Scientist: The target is a regulatory protein from Streptosporangiales, possibly just one domain of it. Its sequence is: MRNIPVDLSALTFVCVSPPRPKLVNQETGEVKTDRNGQTVFTVGLSAADAMGRVDLLNVAVVGDQSVTIGEVVTPVGLVAFPWEAVLGGEKRWGVAYRADRIAPVSAVAPPPASASSGSSDSSAAAGVA

The binder is an antibody Fv with a heavy chain (HC) and a light chain (LC), starting from: VH: EVQLVESGGGLVQPGGSLRLSCAASGFTVSYSWMSWVRQAPGKGLEWVASIYLYFGSTDYADSVKGRFTISADTSKNTAYLQMNSLRAEDTAVYYCARMDDFYDGLDLWGQGTLVTVSS VL: DIQMTQSPSSLSASVGDRVTITCRASQDIYNQVAWYQQKPGKAPKLLIYSASRLDSGVPSRFSGSGSGTDFTLTISSLQPEDFATYYCQQDYSNPITFGQGTKVEIK

Where does it sit?

Colleague: On a patch of strands and loops, where the target offers hydrophobic side chains, including V40, V62, F81 and W83, and charged ones, including K32, D34, R35 and R98. Numbering is sequential along each chain, with no antibody scheme. All structures and outcomes here are computed, and none has been tested experimentally.

Scientist: How does the first trial, HC F102L, change engagement with the target?

Colleague: Predicted engagement is about unchanged, so the starting sequence remains the working design. In CDR-H3, the phenylalanine lies against target V40, A60, V61, V62 and R98. Leucine keeps V40 and V62 and meets target K32 and D34, while HC D100 and Y103 lose hydrogen bonds to target R35. The gains may offset the losses.

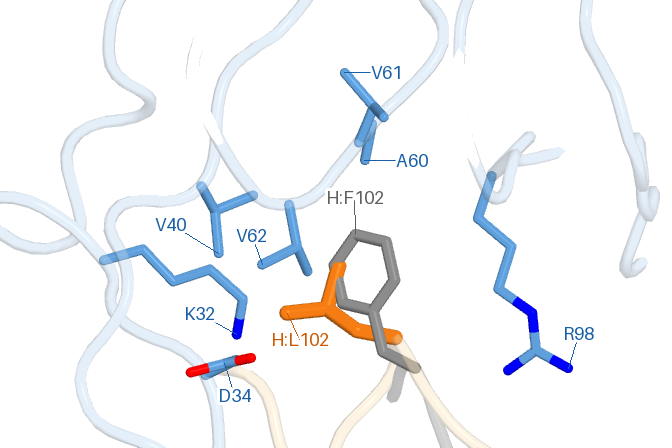
HC F102L, with the old side chain gray, the new one orange, and target residues including V40, V62 and R98 blue. Dashes in these pictures mark polar contacts in a single prediction; the text counts only contacts that most of the models share.

Scientist: HC Y52F with HC G56Y: good idea or bad for binding?

Colleague: Bad; predicted binding drops. In CDR-H2, the original tyrosine has no stable contact, and the glycine grazes target A85 and V86. The variant cannot be placed reliably, so contacts cannot tell us which replacement hurts.

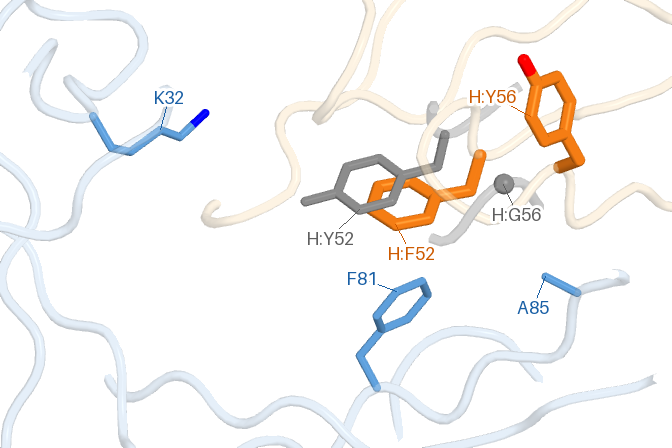
HC Y52F and G56Y with target K32, F81 and A85.

Scientist: Is LC N94V an improvement or a regression?

Colleague: Neither; it is predicted to bind on par and is not kept. This CDR-L3 position gives up a faint contact with target M1. Target R35 also loses a hydrogen bond from HC D100 and a salt bridge from LC D55, apparently at little cost.

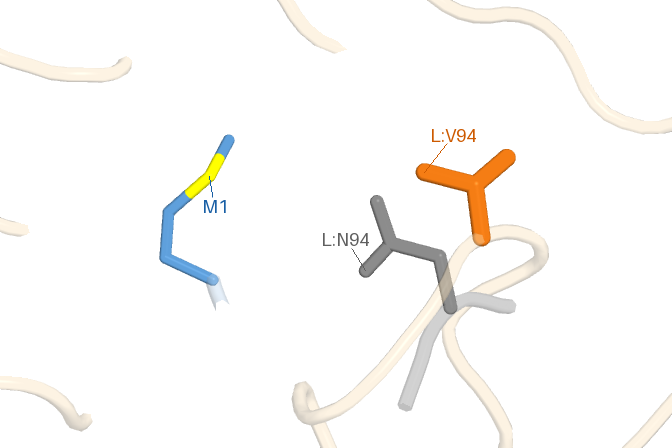
LC N94V with target M1.

Scientist: I only have budget for variants that improve binding. Does LC D91V qualify?

Colleague: It does; predicted binding rises sharply, and this becomes the working design. The CDR-L3 aspartate has no steady target partner, and valine only brushes target M1 and N3. HC Y103 gains a hydrogen bond to target N36, though CDR-H3 loses some polar links to target R35. Removing a charge that is costly to bury may help, but the contacts alone do not explain so large a gain.

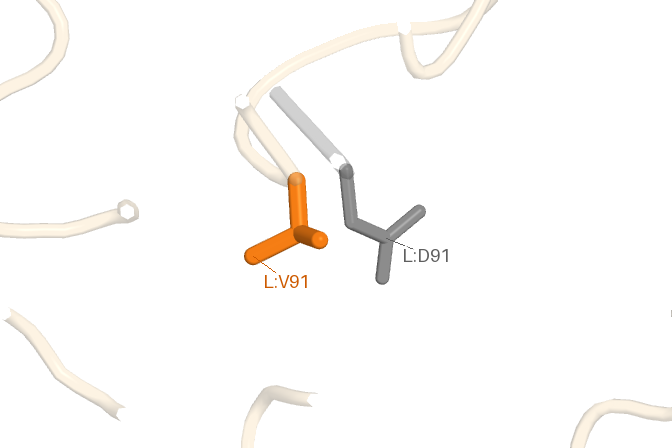
LC D91V, with no target residue close enough to draw.

Scientist: What does LC Y49F do to engagement?

Colleague: It leaves modelled engagement much the same, so tyrosine stays. Either ring at this framework position just skims target R35, suggesting the hydroxyl contributes little.

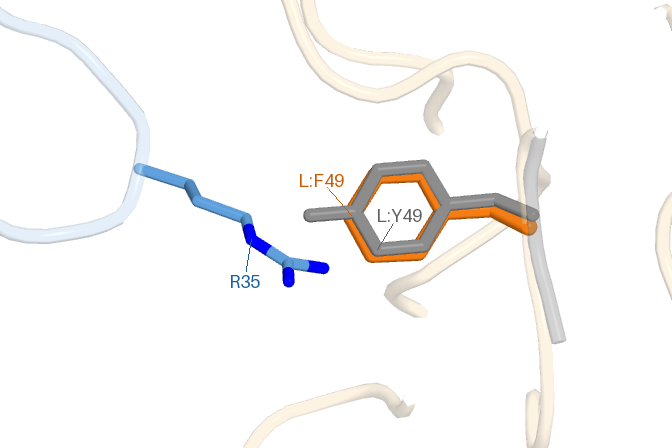
LC Y49F with target R35.

Scientist: Is pairing HC Y31L with HC F102L a good idea?

Colleague: No, predicted affinity falls steeply. In CDR-H1, HC L31 still touches target V24 but loses tyrosine's hydrogen bond to its backbone. HC L102 lets go of target A60 and V61, and HC Y103 loses target N36, although HC T28 and D100 gain contacts. Since HC F102L alone is neutral in the starting design, HC Y31L or the combination may be responsible, but the background differs.

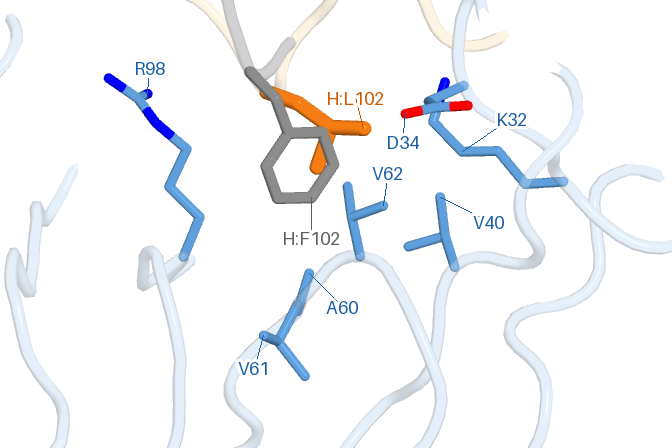
HC F102L with target residues including K32, V40, V62 and R98.

Scientist: Does HC Y31I with HC F102V improve on the working design, or regress?

Colleague: It regresses in the prediction. Isoleucine rests against target V24 and K32 without the former hydrogen bonds, and valine reaches only target V62. Smaller side chains probably fill these sites less well, though the contacts do not explain why this pair suffers less than the leucines.

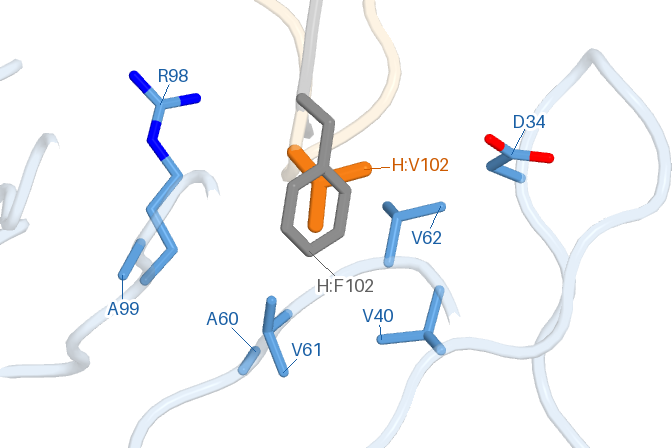
HC F102V with target residues including V40, A60, V61 and V62.

Scientist: Does HC Y103N earn a place in my budget?

Colleague: It doesn't; computed binding goes far down. This CDR-H3 tyrosine hydrogen-bonds to target D34 and N36 and lies against D34 and R35. Asparagine may be too short to do the same, but the variant has no trustworthy pose to confirm that.

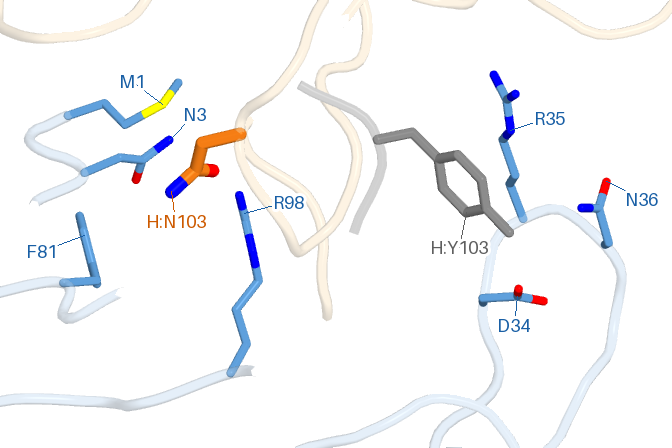
HC Y103N laid onto the earlier design's pose, with target residues including D34, R35 and N36.

Scientist: How would HC D107E affect engagement?

Colleague: It weakens predicted engagement. Both acids, at the end of CDR-H3, touch target R35 and form a salt bridge with it, so the contacts offer no explanation. The longer side chain may fit less comfortably.

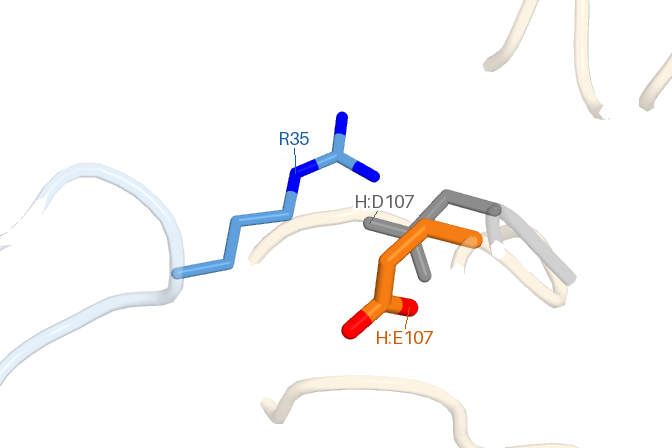
HC D107E with target R35.

Scientist: HC D104S plus LC D55A: good idea or bad?

Colleague: Bad; expected binding drops a long way. HC D104 hydrogen-bonds to target N3 and pairs with target R98, while LC D55, in CDR-L2, pairs with target R35. The variant's placement is uncertain. Taking acids away from both arginines is a plausible cause, but neither replacement is isolated.

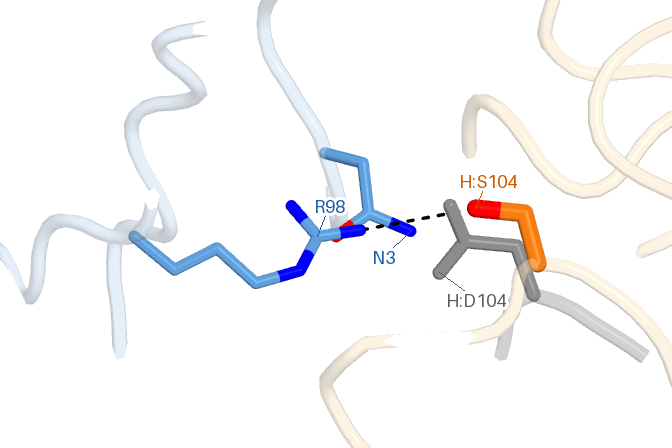
HC D104S with target N3 and R98.

Scientist: Is HC M99Q with LC V91Y a step forward or back?

Colleague: A step back for predicted binding. The CDR-H3 methionine nestles against target M1, whereas glutamine only grazes target R2 and N3. LC Y91 brushes target R2 in place of M1 and N3. Hydrogen bonds from HC D101 to target R98 and LC Q32 to target N3 disappear, though HC F102 gains one to R98. Lost hydrophobic contact or added bulk could be responsible.

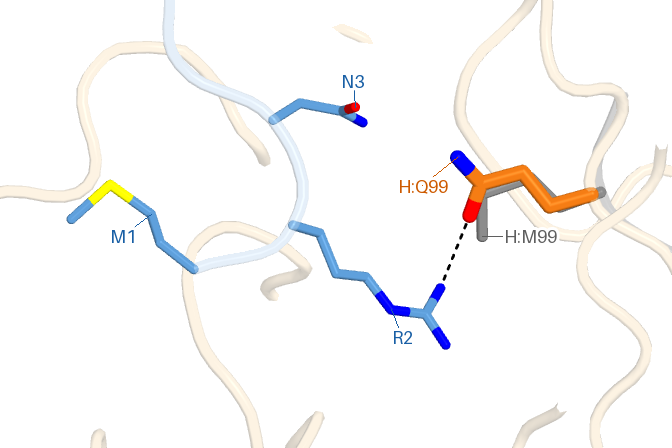
HC M99Q with target M1, R2 and N3.

Scientist: Does HC S32D with LC V33F qualify for the budget?

Colleague: It qualifies; predicted binding goes up, and both join the working design. In CDR-H1, serine has no steady contact, while aspartate just reaches target K32, an opposite charge. Neither residue at LC 33, in CDR-L1, holds a target contact. Elsewhere, HC Y52 now meets target F81, HC F55 meets target A96, and HC D100 meets target D34. The loops may settle better, but neither replacement can be credited alone.

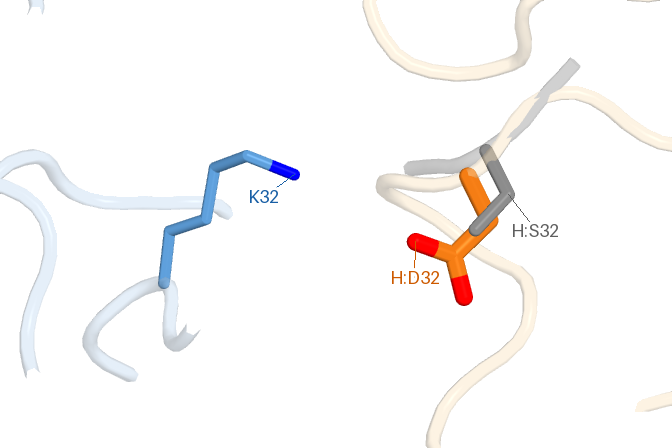
HC S32D with target K32.

Scientist: How does engagement respond to HC Y103W?

Colleague: It is predicted to weaken greatly. Tryptophan keeps the contacts with target D34 and R35 but loses the hydrogen bond to target N36. The new HC F55 and D100 contacts also go, while others form with target K22 and R98. With asparagine also faring poorly, this site seems to suit tyrosine's particular shape and hydroxyl.

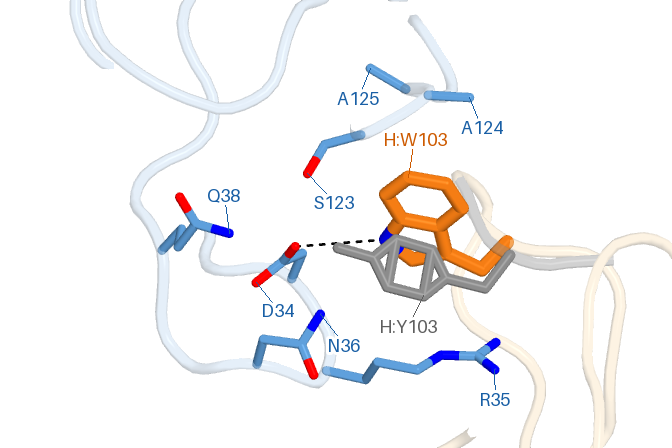
HC Y103W with target residues including D34, R35 and N36.

Scientist: And HC Y52W, good idea or bad?

Colleague: Bad; modelled binding drops. Tryptophan keeps tyrosine's contact with target F81 and adds target W83, but HC F55 loses target F81 and A96. The larger ring may displace its neighbour.

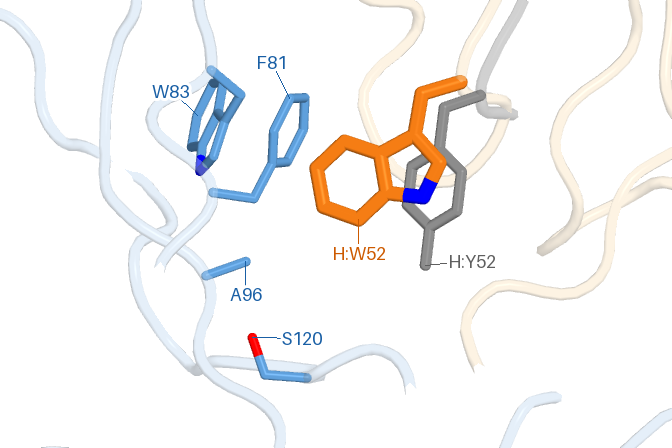
HC Y52W with target residues including F81, W83 and A96.

Scientist: Is HC F55H with LC S93D an improvement or a regression?

Colleague: A regression in predicted binding. The CDR-H2 phenylalanine covers target F81, W83 and A96, while histidine retains only W83. In CDR-L3, aspartate turns serine's glancing contact with target R2 into a salt bridge, but LC Q32 loses its hydrogen bond to target N3. The more polar histidine may suit that hydrophobic patch poorly, though the two effects cannot be separated.

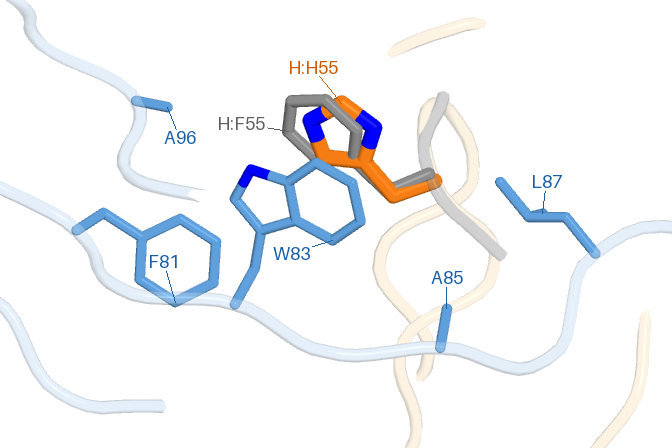
HC F55H with target residues including F81, W83 and A96.

Scientist: Which design comes out best?

Colleague: The one carrying LC D91V, LC V33F and HC S32D. It is predicted to bind far better than the start, with moderate confidence in its interface. Its sequence is: VH: EVQLVESGGGLVQPGGSLRLSCAASGFTVSYDWMSWVRQAPGKGLEWVASIYLYFGSTDYADSVKGRFTISADTSKNTAYLQMNSLRAEDTAVYYCARMDDFYDGLDLWGQGTLVTVSS VL: DIQMTQSPSSLSASVGDRVTITCRASQDIYNQFAWYQQKPGKAPKLLIYSASRLDSGVPSRFSGSGSGTDFTLTISSLQPEDFATYYCQQVYSNPITFGQGTKVEIK

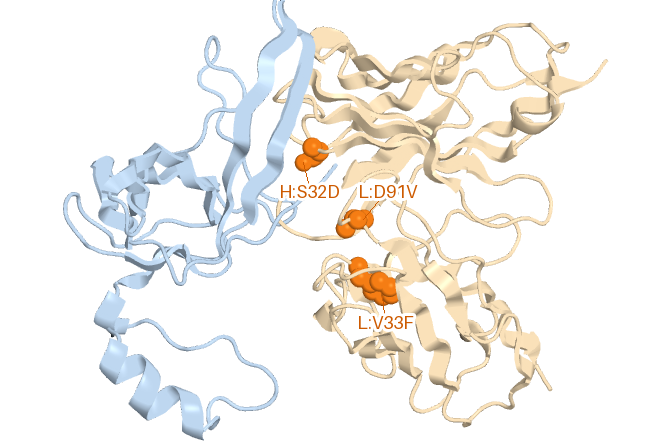
The final complex, with the target pale blue, the binder pale orange, and side chains that differ from the start as orange spheres.

Scientist: So what does this target want from a binder?

Colleague: The predictions favor aromatic rings on its hydrophobic patches: HC F102 against target V40, A60, V61 and V62, HC W33, Y52 and F55 around target F81, and HC Y31 on target V24. Leucine is tolerated at HC 102, at least in the starting design. The clearest preference is tyrosine at HC 103, spanning target D34 to N36.

They also favor acids facing its basic residues: HC D107 and LC D55 at target R35, HC D104 at target R98, and HC D101 at target K32. At LC 91, where an acid finds no target partner, valine is preferred, and HC D32 with LC F33 is favored as a pair.

They argue against tryptophan at HC 52 or 103, asparagine at HC 103, lengthening HC D107, shrinking HC Y31 and F102 together, or removing the acids at HC 104 and LC 55 together. A new contact is no guarantee of better predicted binding, especially when neighbours lose theirs.